Substitutions in a minibinder directed at a bacterial calcium-binding protein

The binder covers a largely helical surface of a bacterial calcium-binding protein, where aspartates and glutamates surround a small nonpolar patch.

Target sequence: MARRVDQGKTRRAHTGPKRLSTRQLNELVEDAILDAHDESEQRVGFHAVLEEHLAVPFTTTILGMSVEVEGVDFNDAEEIVAICRRGRHRQLISLADLPLPSPPPRGWEWVQAYRHWIRGGR

Starting sequence of the 85-residue binder: MSEEYKKIVKKMLKYKEGFFRVFRKIAEKMSDEELEELKEALEELYEEAKKKPDSPEQRRTRRRLRVMITIVKLILKKREKARKQ

Structure prediction before any mutation:
Amino acid sequence: MARRVDQGKTRRAHTGPKRLSTRQLNELVEDAILDAHDESEQRVGFHAVLEEHLAVPFTTTILGMSVEVEGVDFNDAEEIVAICRRGRHRQLISLADLPLPSPPPRGWEWVQAYRHWIRGGR
Amino acid sequence: MSEEYKKIVKKMLKYKEGFFRVFRKIAEKMSDEELEELKEALEELYEEAKKKPDSPEQRRTRRRLRVMITIVKLILKKREKARKQ
């Protein structure tokens, strides 16, 4: 009976993680808010990086229903929202609340950075 | 003219600090028509910047152009909403 040490099957243990370290998140936040001095300017910075890097469209599930995320926008409160489509209906869902699919779309790390920034860097 | 706006944008890209605030102040004084022309010039400069070899400097330039485009779009959107009263 051979009891070998389990070598693990993680060929990419850290490649494309669903969780970023606090250090990684802080670096993304600093990148997104470059040149910005207040929260309004910082929200513009995040909108710009999300428009540039978040691959759309992508499909996710909200309350058991498939929706297609077509992009991001600002609502009237200048919060970043996802433009979601289901059939012929469109709705705006806070990006902070939007579940990401598995695997997540390219650019997902910027969504996590935005959420980190909203929470005050926690 | 598009070329004139491109020259102004290129000068603004050289700012070391205060870029965001200065651009916003200038854009907020522009008419809707001027903003649309500026946005077209910014989009063209952005597409040109995407063709250059990747570097930290080029990524910063692309980011600044994207921020400028976002600012213009938000100003136009706010003005459009104000007209829907």

The binder initially meets this surface mainly through its fourth helix, rich in arginine and lysine, and through Phe19 and Phe20 of its second. All structures and binding effects are model predictions, and experiments might show otherwise. Each mutant is built from and compared with the parent sequence, meaning the best design up to that point.

1. Arg62Tyr + Arg63Glu + Lys73Ile alters helix 4, where Arg62 grazes target Glu52, Arg63 engages target Asp31 and Val49, and Lys73 pairs with target Glu51. The mutant is a far poorer predicted binder and cannot be placed reliably on the target. Losing positive charge against an acidic surface is a plausible cause, although the individual effects are not separated.

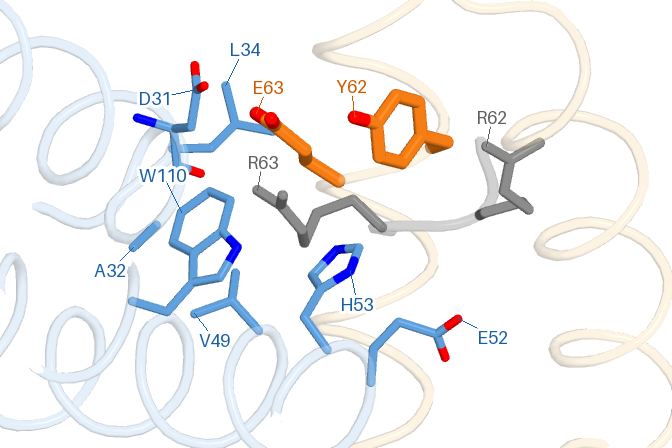
Arg63Glu and Arg62Tyr, with old side chains gray, new ones orange, and target residues including Asp31, Val49 and Glu52 blue. Each close-up shows one of several predicted models, with close polar atoms joined by dashes; the discussion ignores those that don't recur across predictions.

2. Lys73Ala removes the binder's salt bridge to target Glu51. Predicted binding is essentially unchanged, and the parent sequence stays. Alanine makes no lasting contact, which suggests that this bridge is dispensable.

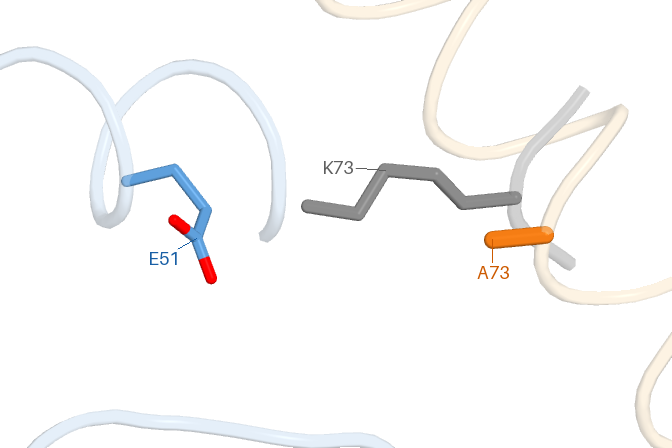
Lys73Ala beside target Glu51.

3. Arg63Ala truncates a side chain that rests on target Val49 and holds target Asp31 by both a salt bridge and a backbone hydrogen bond. The result is inferior by the score. Alanine touches only target Leu34, and probably lacks the reach and charge needed here.

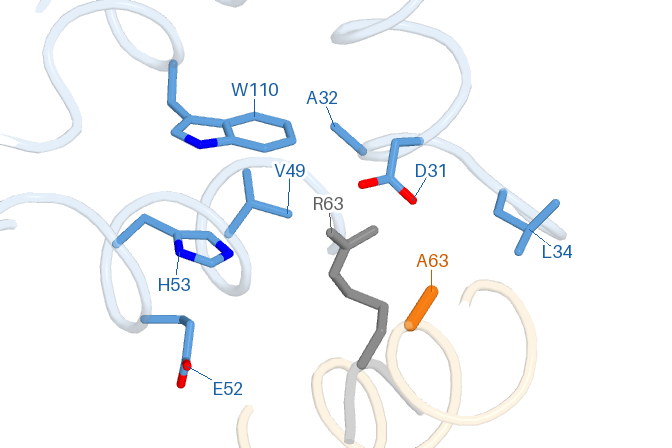
Arg63Ala with target Asp31, Leu34, Val49 and their neighbors.

4. Lys78Arg exchanges a helix 4 residue that has no stable partner on the target. The mutant is about level by the score and is not retained. Arginine likewise finds no steady partner, consistent with the neutral result.

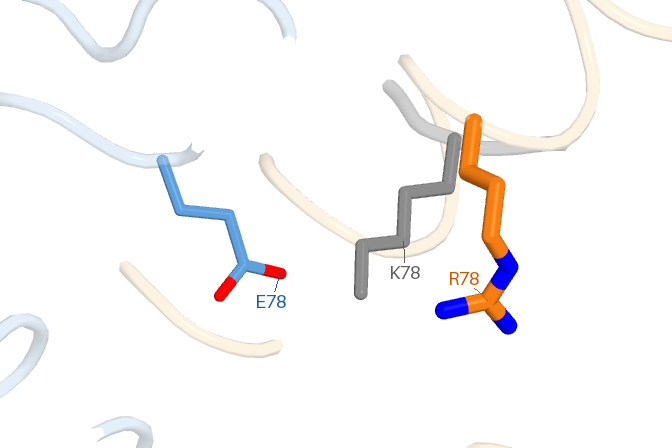
Lys78Arg near target Glu78.

5. Arg63Gly + Thr70Glu replaces the arginine holding target Asp31 and a threonine lying against target Val44 and His47. A much poorer predicted binder results, with no dependable binding orientation. Glycine may loosen the helix as well as forfeit the arginine's contacts, while glutamate would bring charge to a largely nonpolar site.

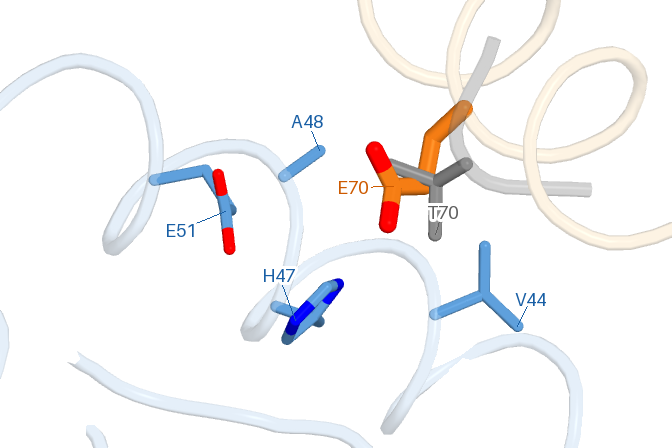
Thr70Glu among target Val44, His47, Ala48 and Glu51.

6. Arg66Ile + Thr70Val changes that threonine together with Arg66, which contacts target Ala48 and Glu52 and bridges to Glu51. This mutant is a better predicted binder and becomes the parent sequence. Ile66 keeps only the Ala48 contact, and Val70 sits against target Val44 and His47 as threonine did. Nonpolar side chains seem to suit this patch, though the two contributions cannot be distinguished here.

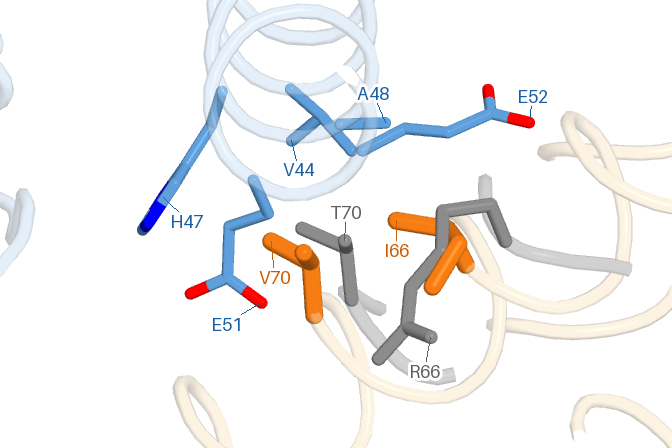
Thr70Val and Arg66Ile facing target Val44, His47, Ala48, Glu51 and Glu52.

7. In Tyr46Gly + Arg63Asn + Ile66Val, the outgoing helix 3 tyrosine brushes target Glu52, the arginine contacts target Asp31, Val49 and now Glu52, and the isoleucine covers target Ala48. By the score, the mutant is far inferior. No reliable complex emerges, perhaps because all three side chains shorten and the arginine's charge disappears.

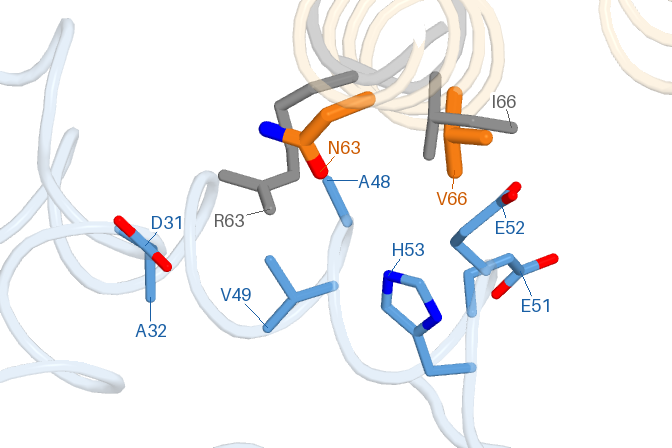
Arg63Asn and Ile66Val with target residues including Asp31, Ala48, Val49 and Glu52.

8. Arg24Lys + Tyr46His + Arg64His affects two glancing contacts, with target Glu41 and Glu52 respectively, and the salt bridge from Arg64 to target Asp35. The mutant is a poorer predicted binder. Lys24 skims target Ser40, His46 has no steady partner, and His64 hydrogen-bonds to Asp35. Giving up the charged pair may outweigh a new contact between binder Ile66 and target Glu52.

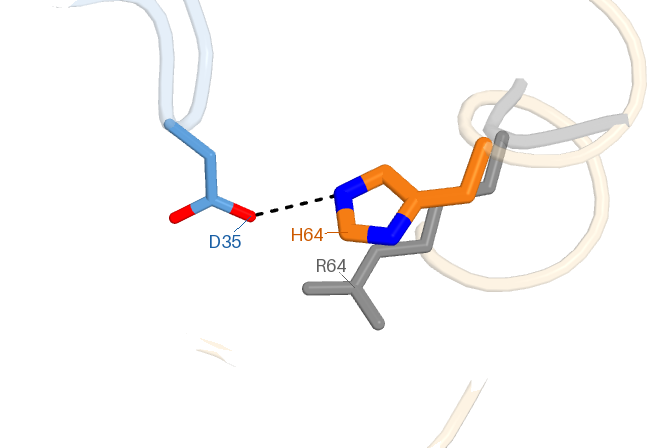
Arg64His beside target Asp35.

9. Lys11Glu + Ile75Val + Lys84Arg changes one residue in helix 1 and two in helix 4, none in sustained contact with the target. The mutant is superior by the score, and all three substitutions are carried forward. The new residues also lack steady contacts, but binder Val70 gains packing against target Phe74, and binder Leu74 against target Glu78. A small repositioning is possible, but the contacts do not reveal which substitution matters.

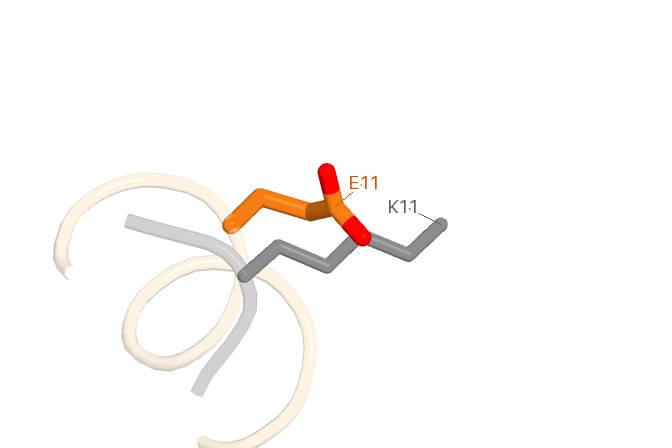
Lys11Glu, with no target residue near enough to draw.

10. Arg63Gln replaces the arginine that spans target Asp31 and Glu52 and lies on Val49. This yields a far poorer predicted binder. Glutamine hydrogen-bonds to the backbone of target Asp31 and Ala32 but forms neither salt bridge, and binder Val70 and Leu74 lose some packing. Hydrogen bonding alone appears insufficient at this position.

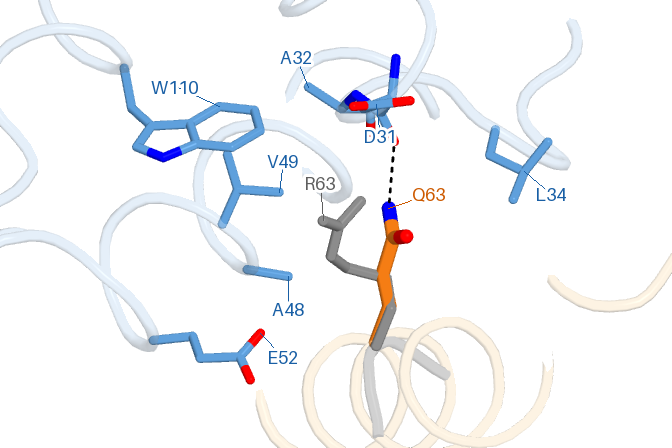
Arg63Gln amid target residues including Asp31, Ala32, Val49 and Glu52.

11. Lys77Glu reverses the charge of a helix 4 residue paired with target Asp73. The mutant is greatly inferior by the score. Glutamate now lies near that aspartate, and packing on target Phe74, Glu78 and Asp76 by binder Val70, Leu74 and Lys81, respectively, is lost. Repulsion probably displaces this end of the helix.

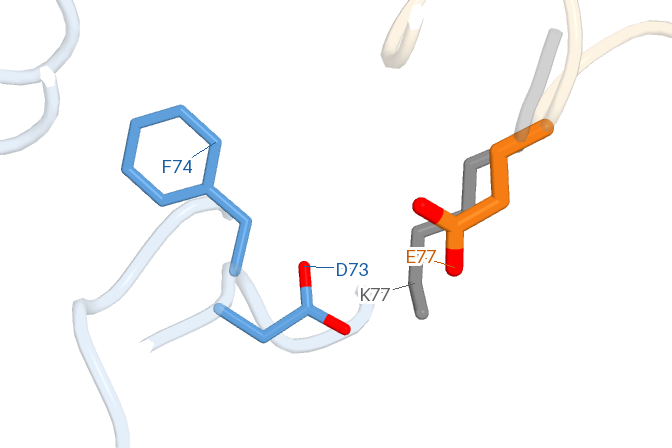
Lys77Glu opposite target Asp73 and Phe74.

12. Arg63Asp + Arg64Lys + Ile71Lys replaces the arginines that bridge to target Asp31, Glu52 and Asp35, plus an isoleucine resting on target Val44. The outcome is a much poorer predicted binder whose placement is uncertain. An aspartate facing acids and a lysine on nonpolar surface are both likely liabilities.

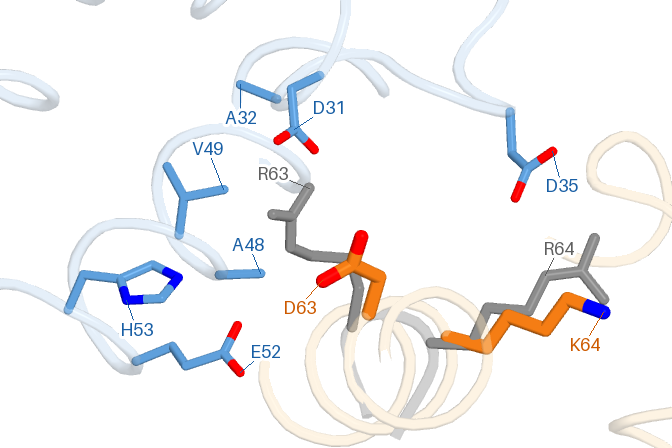
Arg63Asp and Arg64Lys, overlaid on the parent's pose, with target residues including Asp31, Asp35 and Glu52.

13. Arg21Leu + Lys73Leu removes a helix 2 arginine at the fringe of target Glu41 and the lysine paired with target Glu51. The score places this mutant as inferior. Leu21 still only grazes Glu41, and Leu73 has no stable contact. Because alanine at 73 was tolerated earlier, the lost bridge alone is an unlikely explanation, and the cause remains unclear.

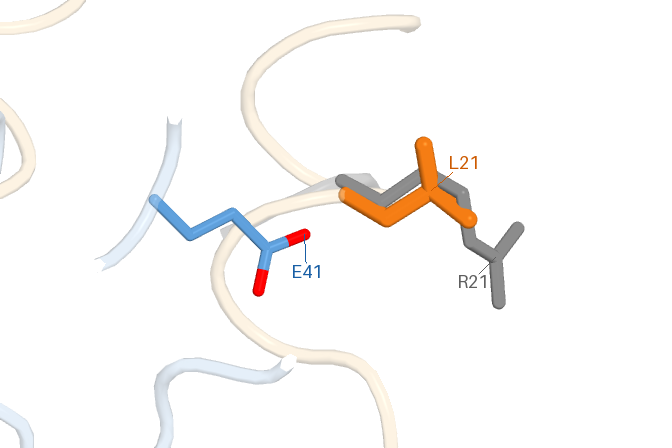
Arg21Leu near target Glu41.

14. Phe20Leu + Ile66Thr + Lys81Arg involves a ring seated on target Asp35, Ala36, Glu41, Val44 and Gly45, an isoleucine on target Ala48, and a lysine paired with target Asp76. The mutant is a far poorer predicted binder. Thr66 and Arg81 keep those partners, but Leu20 no longer reaches Val44 or Gly45. Elsewhere, binder Arg21 and Val67 gain contacts while Val70 and Leu74 lose some. Reduced nonpolar coverage at 20 and 66 may be responsible.

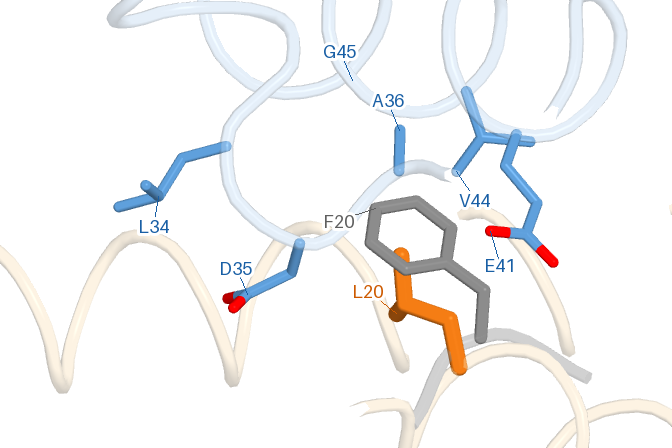
Phe20Leu against target Leu34, Asp35, Ala36, Glu41, Val44 and Gly45.

15. Val70Thr restores the starting residue where valine contacts target Val44, His47, Ala48 and Phe74. The reversion is far inferior by the score. Threonine keeps only Val44 and His47, while binder Arg63 loses its bridge to target Glu52 and binder Leu74 leaves target Glu78. Since the two side chains are similar in shape, the likely cost is placing a hydroxyl where a methyl packs well. This supports a role for valine in mutant 6.

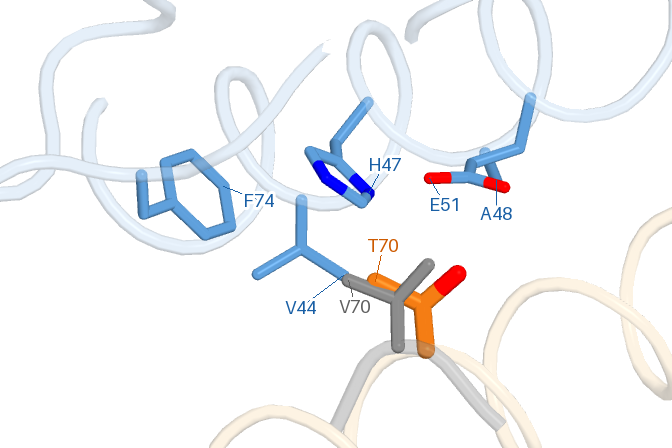
Val70Thr among target Val44, His47, Ala48, Glu51 and Phe74.

16. Lys78Arg recurs, in a parent sequence whose Lys78 now forms a salt bridge with target Glu78. The mutant is a better predicted binder and is adopted. Arginine preserves the bridge and adds a hydrogen bond to target Ser40. Nearby, binder Arg84 takes over the bridge to target Asp76 from Lys81, which hydrogen-bonds to that residue's backbone instead. The contrast with mutant 4 suggests that arginine helps only once this position is within reach of the target.

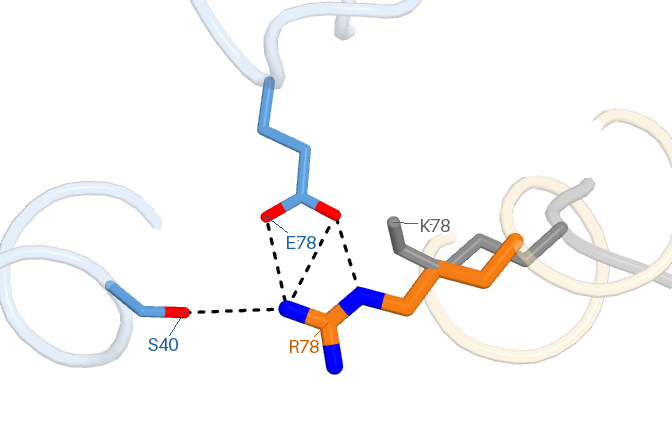
Lys78Arg with target Ser40 and Glu78.

17. Val22Asp + Lys25Ala changes two helix 2 residues that make no persistent target contact. The mutant proves inferior by the score. Neither new residue engages the target, so contacts offer no explanation, although aspartate might destabilize the binder's own helix.

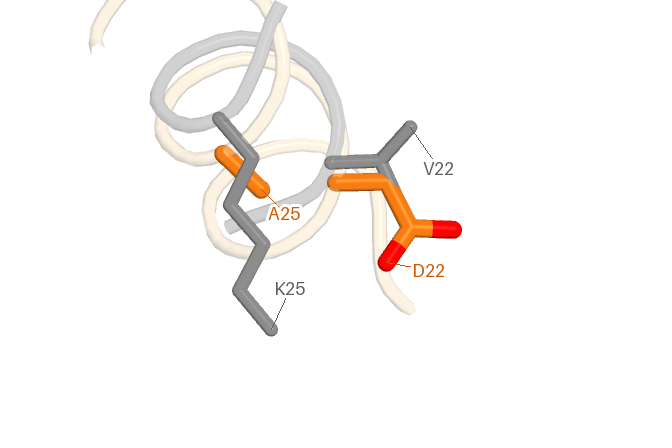
Val22Asp and Lys25Ala, with no target residue close enough to show.

18. Glu4Lys + Lys52Glu reverses charges in the binder's first helix and in a loop, both without steady target contacts. The mutant is comparable by the score and is not kept. The new residues remain unengaged, and binder Arg63 loses its bridge to target Glu52 at no evident cost.

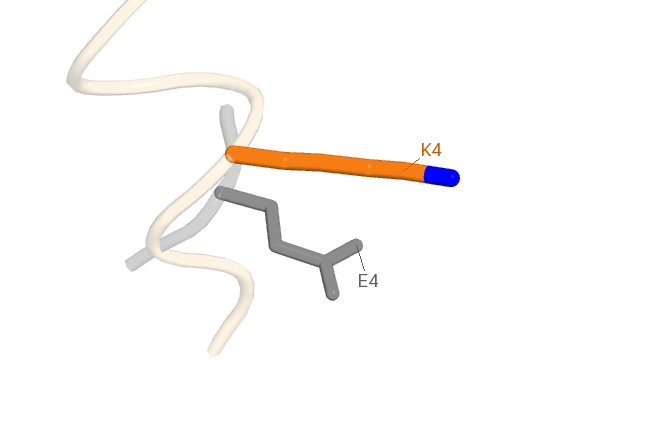
Glu4Lys, with no target residue within drawing range.

The best design is mutant 16, a far better predicted binder than the start, with a confidently modelled interface. It carries Lys11Glu + Arg66Ile + Thr70Val + Ile75Val + Lys78Arg + Lys84Arg.

Final sequence: MSEEYKKIVKEMLKYKEGFFRVFRKIAEKMSDEELEELKEALEELYEEAKKKPDSPEQRRTRRRLIVMIVIVKLVLKRREKARRQ

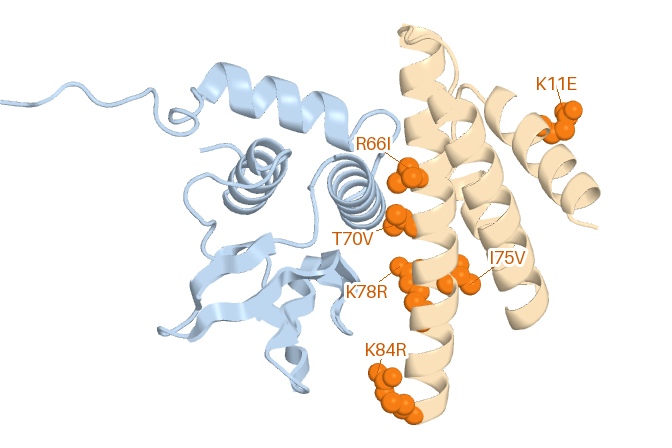
The final complex, with the target pale blue, the binder pale orange, and side chains that differ from the start as orange spheres.

For this target, the predictions favor a binder helix with a nonpolar center and positive charge on either side. In the center, Val70 has the clearest support, and Ile66, Ile71, Leu74 and the helix 2 ring of Phe20 complete the cover over target Val44, Ala48 and Phe74. On one flank, the binder is best served by arginine at 63, facing target Asp31, with Arg60 and Arg64 at target Asp35. On the other, the favored residues are Lys77 opposite target Asp73 and, once within reach, Arg78 at target Ser40 and Glu78. The bridge from binder Lys73 appears optional. The predictions disfavor shorter, uncharged residues at 63, acidic side chains facing the target's carboxylates, and polarity at 70. Evidence from combined substitutions also cautions against shrinking Phe20 or replacing Arg64.